# Nanobody variants against the toxin RelE

The target is the bacterial addiction module toxin RelE: MEYEIRYYSEAVQDEILDLPDTLAARYVVLTRRMVALGPNLGEPHTKAMKSGLFELRLKGAEGIARVFYCTQVGRRIVMLHSFVKKTNRTPPRELDTAMSRLKEVKHENA

The starting binder is a nanobody: EVQLVESGGGLVQPGGSLRLSCAASGFTFSSHWMSWVRQAPGKGLEWVAVIILGSGFTDYVDSVKGRFTISRDNAKKSLYLQMNSLRAEDTAVYYCARAAPPYSSDSGPGLGVRGQGTLVTVSS

Modelled complex:
């Protein structure tokens, strides 16, 4: 039984659709694998983080992007936040945004 | 208003070929990922192919890889599906769609728009 991908908001969906071309291509390839195999593909493609947060890692000609996501009961993957990395460091505000949305999604399930 | 109009379907023998076309209007075609989805008689929607922006990156459901080719012409606001080596199991109504998020049945408001479809029948 396959996983289903959902988006925290229409804005998150738009962020992903606006990714630079080769990063968007990596998103398509990796999310196809997630639907078939499950949310934790493992490094270098995904990383399980604390509190149930996951990070999808995209690398392409335009650079690097990250997509933060979580899981829900019923084989659901919820895309929470994405950004294109401008430096070697993930800005703390990007992680804070993802964690805030994670808490909201977990609260809805409670 | 967003419109997607499919054409090019018909009756074809197994092993034959068809080329589907989709005319798009009412949105900035070049700024959207586009897809083909299909619905076999009595079945749910199945994603077939996707093509993304400028690079022309494409991906396909495994059952059609090597046989189907998705393409787009942004100047003509048109999407195409070249279908070769057709099989009976390819019989379906084919829909052009603005790409929903890949591999999801939930496309969210305004992003799951598809046309009325074009019927492809593969039969002897």
């Amino acid at each position: 039984m396959e996983y289903e991908i959902r988006y925290y908001s229409e804005a998150v969906q738009d962020e992903i659709l606006d990714l630079p071309d080769t990063l968007a291509a990596r998103y398509v390839v990796l999310t196809r694998r997630m639907v078939a195999l499950g949310p934790n593909l493992g490094e270098p493609h995904t990383k399980a983080m604390k509190s149930g947060l996951f990070e999808l890692r995209l690398k392409g000609a335009e650079g690097i992007a990250r997509v933060f996501y979580c899981t829900q009961v019923g084989r659901r993957i919820v895309m929470l936040h994405s950004f294109v990395k401008k430096t070697n460091r993930t800005p703390p505000r990007e992680l804070d945004t993802a964690m805030s949305r994670l808490k909201e999604v977990k609260h809805e399930n409670a | 208003e967003v419109q997607l109009v499919e054409s090019g379907g018909g009756l074809v023998q197994p092993g034959g070929s068809l080329r589907l076309s989709c005319a798009a209007s009412g949105f900035t075609f070049s700024s959207h990922w586009m897809s083909w989805v299909r619905q076999a008689p009595g079945k749910g929607l199945e994603w077939v192919a996707v093509i993304i922006l400028g690079s022309g990156f494409t991906d396909y459901v495994d059952s059609v890889k090597g046989r189907f080719t998705i393409s787009r012409d942004n100047a003509k606001k048109s999407l195409y599906l070249q279908m070769n080596s057709l099989r009976a199991e390819d019989t379906a109504v084919y829909y052009c769609a603005r790409a929903a998020p890949p591999y999801s049945s939930d496309s969210g408001p305004g992003l799951g728009v598809r046309g009325q479809g074009t019927l492809v029948t593969v039969s002897s």

The site spans a helical surface and a neighbouring strand. Target Leu17, Ala24, Ala25 and Val28 form a hydrophobic patch, with target Glu4, Asp21 and Arg32 supplying charges around it. Binder Trp33, in CDR1, lies on the patch, joined at the interface by the CDR2 and CDR3 loops.

Every structure and binding effect described here is a computed prediction, not a measurement. Numbering is sequential along each chain, and each variant is compared with the baseline, the best design so far.

## V50W and F57I

In CDR2, binder Val50 grazes target Val28, and binder Phe57 rests on target Ala25 and Val28. Does binding get worse or better with V50W and F57I?

Prediction: Worse, most likely, so the baseline stays. No reliable pose emerges to explain it. Tryptophan may crowd the interface, or isoleucine may cover less of the patch.

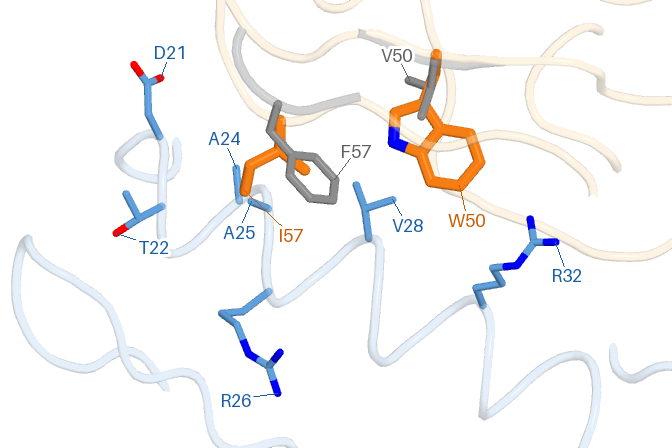
V50W and F57I overlaid on the earlier pose, with old side chains gray, new ones orange and target residues, including Ala25 and Val28, blue. Each close-up shows one of several predicted models, with close polar atoms joined by dashes; the text follows the consensus of the predictions, so the two can differ.

## P101L

Binder Pro101, in CDR3, touches target Tyr7 and Gln13. Is the effect of P101L on affinity positive, negative, or null?

Prediction: Positive, and P101L joins the baseline. Leucine keeps both contacts and also reaches target Ile16 and Leu17, probably burying hydrophobic surface that the compact proline ring cannot. Binder Tyr103 also gains a hydrogen bond to target Arg32.

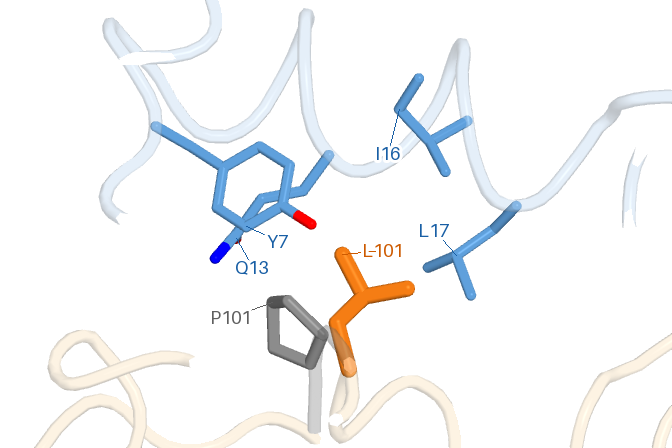
P101L with target Tyr7, Gln13, Ile16 and Leu17.

## A99F

Binder Ala99, in CDR3, sits against target Leu17. What does A99F do to binding?

Prediction: It weakens binding greatly, so alanine stays. The variant cannot be placed with confidence. Where a methyl group already meets the target, there is probably no room for an aromatic ring.

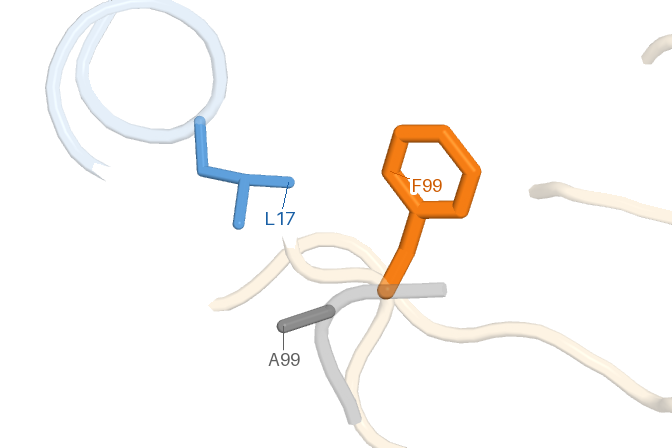
A99F overlaid on the earlier pose, beside target Leu17.

## H32N, L53I and L101P

Binder His32, in CDR1, has no steady contact, binder Leu53, in CDR2, meets target Asp21, and binder Leu101 covers target Tyr7, Gln13, Ile16 and Leu17. Is binding worse or better with H32N, L53I and L101P?

Prediction: Worse, most likely, and none is kept. Binder Asn32 stays out of contact, while Ile53 only brushes target Asp21 and the proline only brushes target Tyr7. Given the earlier P101L result, losing that leucine is the likeliest cause.

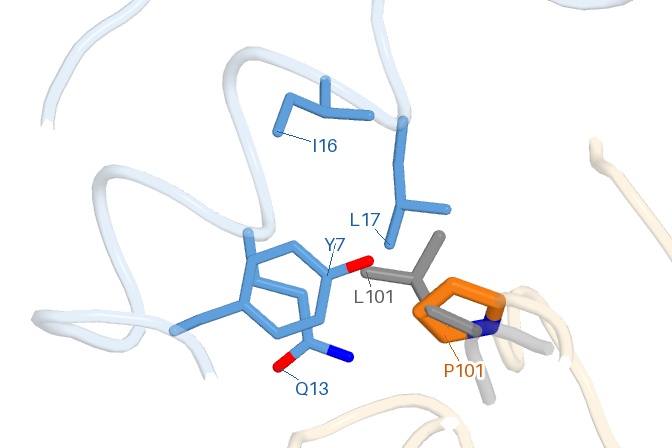
L101P with target Tyr7, Gln13, Ile16 and Leu17.

## G54D, D59N and L101F

In CDR2, binder Gly54 skims target Asp21 and binder Asp59 touches target Val28, while binder Leu101 nestles by target Ile16 and Leu17. Is the effect of G54D, D59N and L101F positive, negative, or null?

Prediction: Strongly negative, with no dependable pose, so the baseline stands. The new aspartate might repel target Asp21, or phenylalanine might be too bulky, but the three effects cannot be separated.

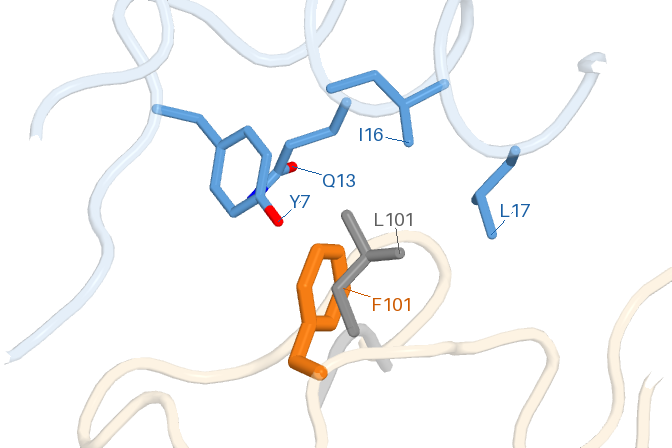
L101F with target Tyr7, Gln13, Ile16 and Leu17.

## I52L and F57V

In CDR2, binder Ile52 contacts target Ala24, and binder Phe57 covers target Ala25, Val28 and Val29. What do I52L and F57V do to binding?

Prediction: Nothing notable, and neither is kept. Leucine adds target Ala25 and Val28, while valine loses target Val29. Binder Asp62, in the framework, gives up its salt bridge to target Arg32. Gains and losses may cancel.

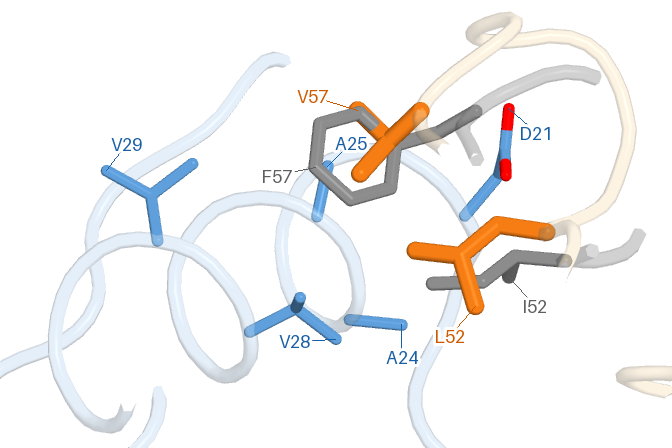
I52L and F57V with target Ala24, Ala25, Val28 and Val29.

## A99G

The methyl group of binder Ala99 rests on target Leu17. Does binding get worse or better when A99G removes it?

Prediction: Better, most likely, and A99G is carried forward. Glycine hardly reaches target Leu17, and some contacts elsewhere disappear, so contacts do not explain the gain. Extra room or backbone freedom may help CDR3 settle.

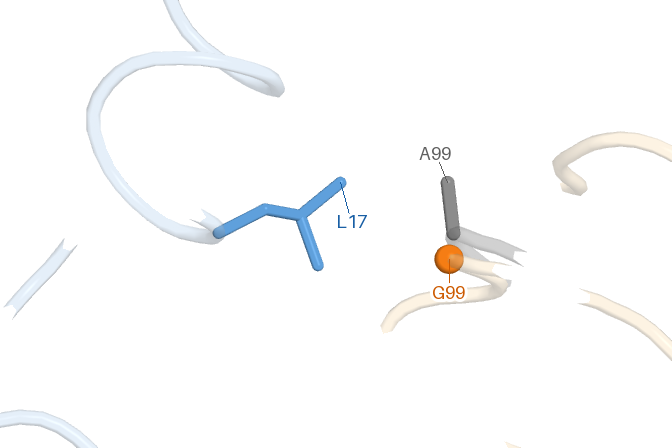
A99G beside target Leu17.

## I52L

Binder Ile52 still leans on target Ala24. Is the effect of I52L alone positive, negative, or null?

Prediction: Null, so the baseline is unchanged. Leucine adds target Ala25, and the backbone of binder Leu53 gains a hydrogen bond to target Asp21. Even so, the two equally sized hydrophobic side chains seem interchangeable here.

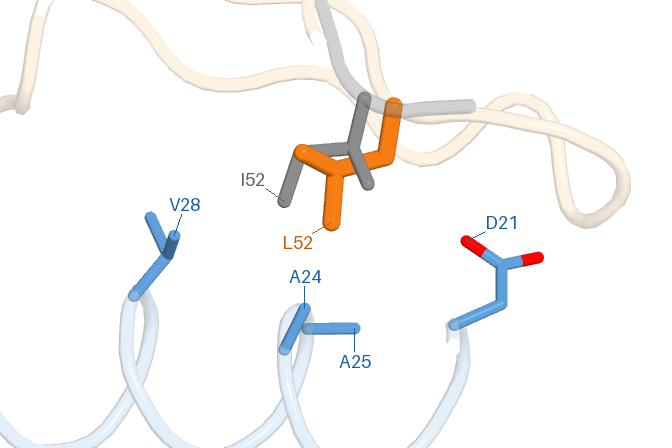
I52L with target Asp21, Ala24, Ala25 and Val28.

## I52L, S104T and P109L

Binder Ile52 touches target Ala24. In CDR3, binder Ser104 grazes target Ile5 and Tyr7, and binder Pro109 lies against target Gln13, hydrogen-bonding to it through its own backbone. What do I52L, S104T and P109L do to binding?

Prediction: They strengthen it, and all enter the baseline. Binder Leu52 again adds target Ala25, and threonine hydrogen-bonds to the backbone of target Ile5, while binder Leu109 finds no steady partner. The new bond may secure CDR3 against the strand, though its contribution is not isolated.

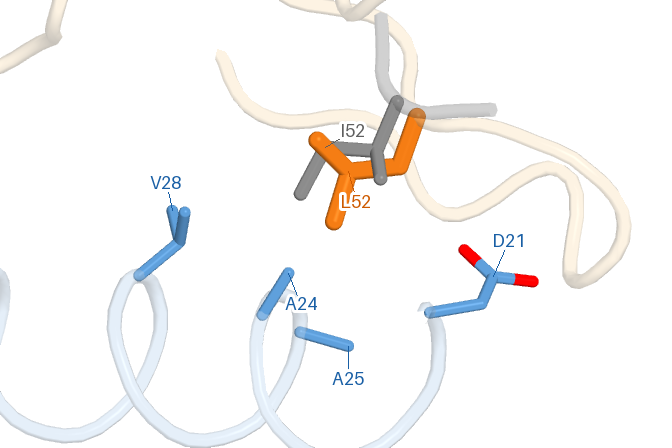
I52L with target Asp21, Ala24, Ala25 and Val28.

## S55I, L101P and T104S

Binder Ser55, in CDR2, hydrogen-bonds to target Asp21 through both backbone and side chain. Binder Leu101 covers target Tyr7, Gln13, Ile16 and Leu17, and binder Thr104 bonds to target Ile5. Is binding worse or better with S55I, L101P and T104S?

Prediction: Far worse, most likely, and all are dropped. The binder shifts. Isoleucine touches target Asp21 and Thr22 but keeps only the backbone bond, proline merely skims target Tyr7 and Tyr27, and serine has no steady contact. Loosening two loops together may explain the size of the loss.

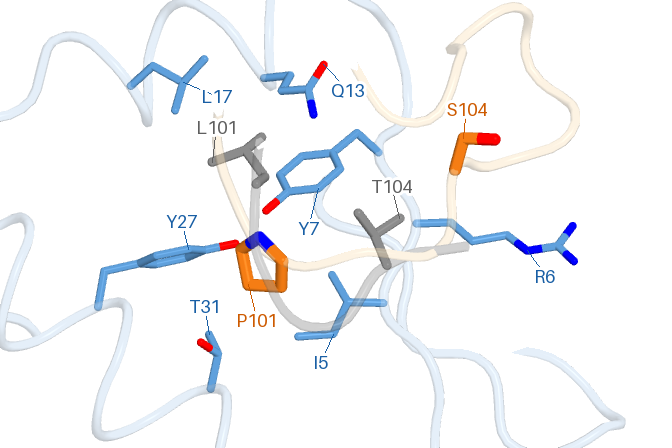
L101P and T104S with target Ile5, Tyr7, Gln13, Leu17 and Tyr27.

## L109P

Binder Leu109 makes no lasting contact with the target. Is the effect of L109P on affinity positive, negative, or null?

Prediction: Null, so leucine stays. Proline touches target Glu10 without evident benefit, which suggests that the choice between these two residues matters little.

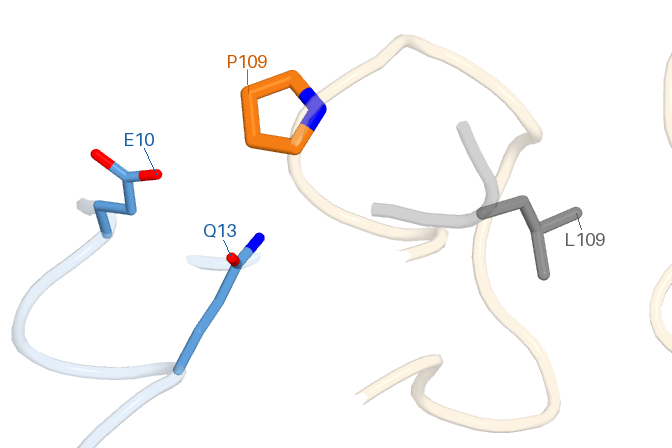
L109P near target Glu10 and Gln13, with the old binder overlaid on the new pose.

## L52I and S55I

Binder Leu52 covers target Ala24 and Ala25, and binder Ser55 hydrogen-bonds to target Asp21. What do L52I and S55I do to binding?

Prediction: They weaken it and are not kept. Binder Ile52 touches target Asp21 and Ala24, and binder Ile55 touches target Asp21 and Thr22, but the hydrogen bonds from binder positions 53 and 55 vanish. Since I52L alone is neutral, replacing a hydroxyl with hydrocarbon beside a carboxylate is the likelier cause.

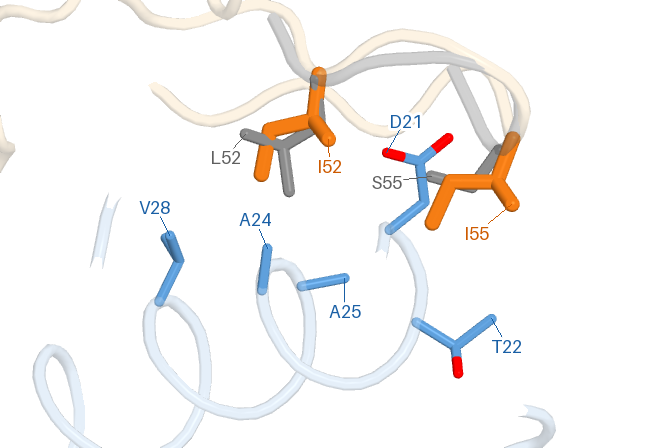
L52I and S55I with target Asp21, Thr22, Ala24 and Ala25.

## S55N

Binder Ser55 offers its hydroxyl and backbone to target Asp21. Does binding get worse or better with S55N, which keeps the position polar?

Prediction: Worse, most likely, so serine stays. Asparagine makes no steady contact, and binder Leu53 and Gly54 lose their backbone bonds to target Asp21. Polarity alone seems insufficient: the short serine probably lets the whole turn close around the carboxylate.

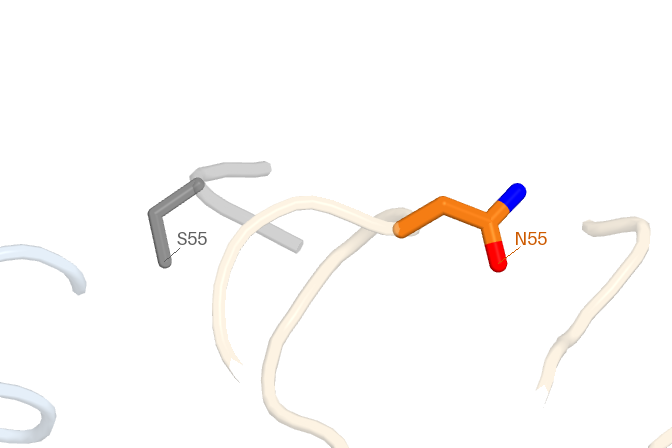
S55N, with the old binder overlaid on the new pose and no target residue near enough to draw.

## L101W and Y103T

Binder Leu101 sits among target Tyr7, Gln13, Ile16 and Leu17. Binder Tyr103, also in CDR3, pairs backbones with target Ile5 and contacts target Ile5, Thr31, Arg32 and Val35. Is the effect of L101W and Y103T positive, negative, or null?

Prediction: Strongly negative, and the baseline holds. Tryptophan lands on target Val28 and Arg32 instead, threonine scarcely reaches target Glu4 and Ile5, and CDR2 loses backbone bonds to target Asp21. Tryptophan may be too large for leucine's place, and threonine too small for tyrosine's.

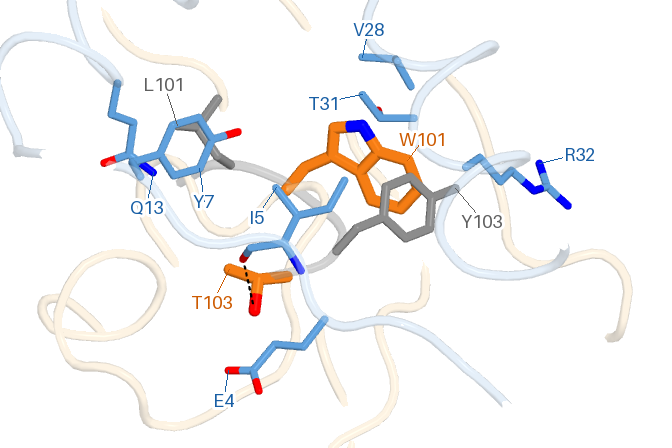
L101W and Y103T with target Ile5, Tyr7, Val28 and Arg32.

## L53P and T104S

Binder Leu53 rests on target Asp21 and gives it a backbone hydrogen bond, while binder Thr104 bonds to the backbone of target Ile5. What do L53P and T104S do to binding?

Prediction: They strengthen it, and both join the baseline. Proline only grazes target Asp21, and serine only grazes target Ile5 and Tyr7. With both bonds gone, the contacts do not account for the result. Proline might stiffen CDR2 in a useful shape, but neither substitution is tested alone.

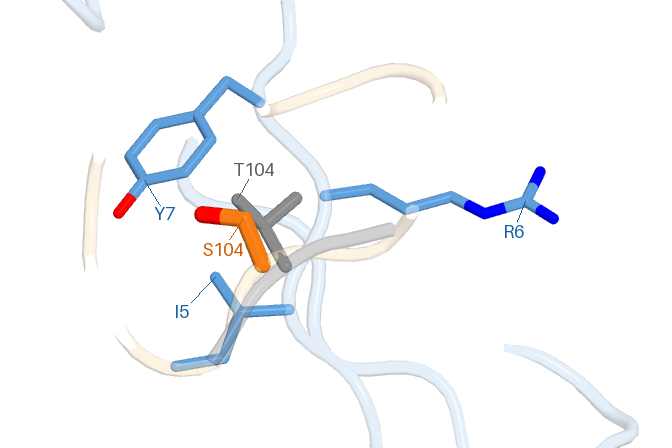
T104S with target Ile5, Arg6 and Tyr7.

## P102V, S105D and L111I

In CDR3, binder Pro102 touches target Val28, binder Ser105 touches target Glu4 and pairs backbones with target Ile5, and binder Leu111 meets target Glu10 and Gln13. Is binding worse or better with P102V, S105D and L111I?

Prediction: Much worse, most likely, so none is kept. The pose moves, valine just brushes target Ile5 and Tyr7, aspartate has no steady contact, and isoleucine skims target Gln13. Repulsion between aspartate and target Glu4 is plausible, as is a cost from the lost packing.

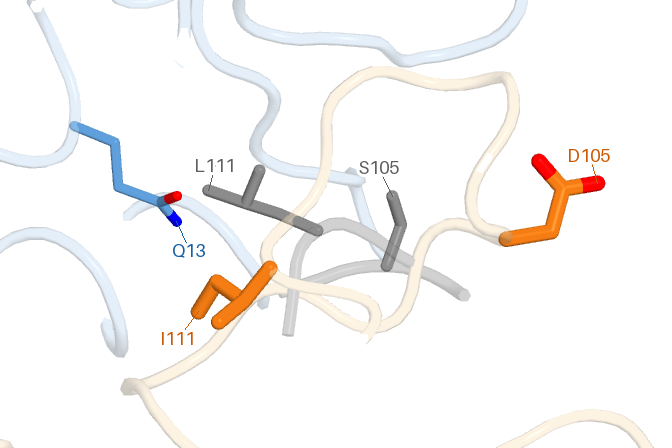
S105D and L111I near target Gln13, with the old binder overlaid on the new pose.

## H32N, G99T and G108E

Binder His32 has no steady contact. In CDR3, binder Gly99 and Gly108 lightly touch target Leu17 and Gln13, respectively. Is the effect of H32N, G99T and G108E positive, negative, or null?

Prediction: Null, and the baseline stays. Asparagine remains out of contact, and threonine settles on target Leu17. Glutamate lies along target Arg6 and Tyr7, hydrogen-bonding to the latter's backbone and to target Gln13. Losing flexible glycines, or partly burying a charge, may offset these contacts.

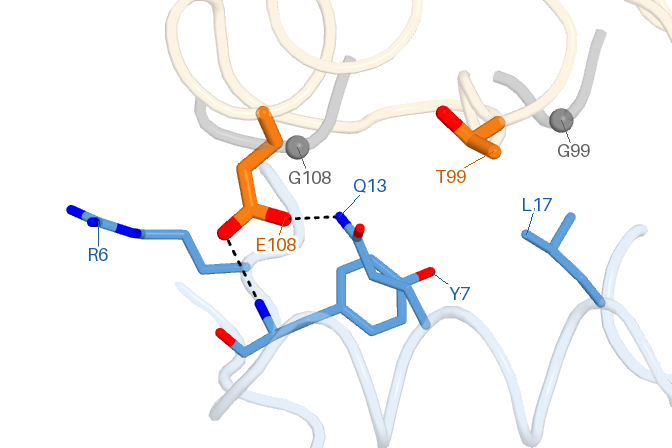
G99T and G108E with target Arg6, Tyr7, Gln13 and Leu17.

## Which design ranks highest?

The best design carries I52L, L53P, A99G, P101L and P109L, and is predicted to bind far better than the start, with a confidently modelled interface.

Its sequence is: EVQLVESGGGLVQPGGSLRLSCAASGFTFSSHWMSWVRQAPGKGLEWVAVILPGSGFTDYVDSVKGRFTISRDNAKKSLYLQMNSLRAEDTAVYYCARGALPYSSDSGLGLGVRGQGTLVTVSS

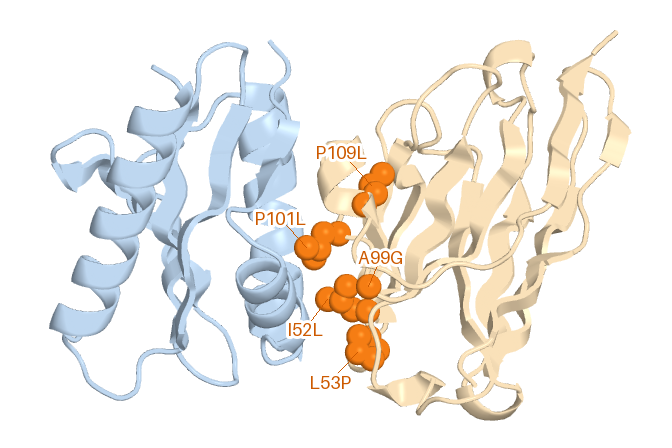
The final complex, with the target pale blue, the binder pale orange and side chains that differ from the start as orange spheres.

## What does RelE want from a binder?

The predictions favor well-fitted hydrophobic cover for the helices. The clearest case is binder Leu101 against target Tyr7, Gln13, Ile16 and Leu17. Binder Trp33, never varied, joins Leu52, Phe57 and Pro102 over target Ala24, Ala25 and Val28, and isoleucine serves about equally at position 52. Binder Tyr103 covers target Arg32 and Val35.

They also favor small polar residues at the edges. Binder Ser55 and the Gly54 backbone hold target Asp21, while the backbones of binder Tyr103 and Ser105 pair with target Ile5. Binder Asp59 adds a salt bridge to target Arg32. Glycine is preferred to alanine at binder position 99, though threonine is tolerated in combination.

In the binder, the predictions disfavor phenylalanine at 99, proline at 101, and asparagine or probably isoleucine at 55. Aromatic rings at 101, a small residue at 103, and acids at 54 or 105 near the target's carboxylates are also suspect, although each appears only alongside other substitutions.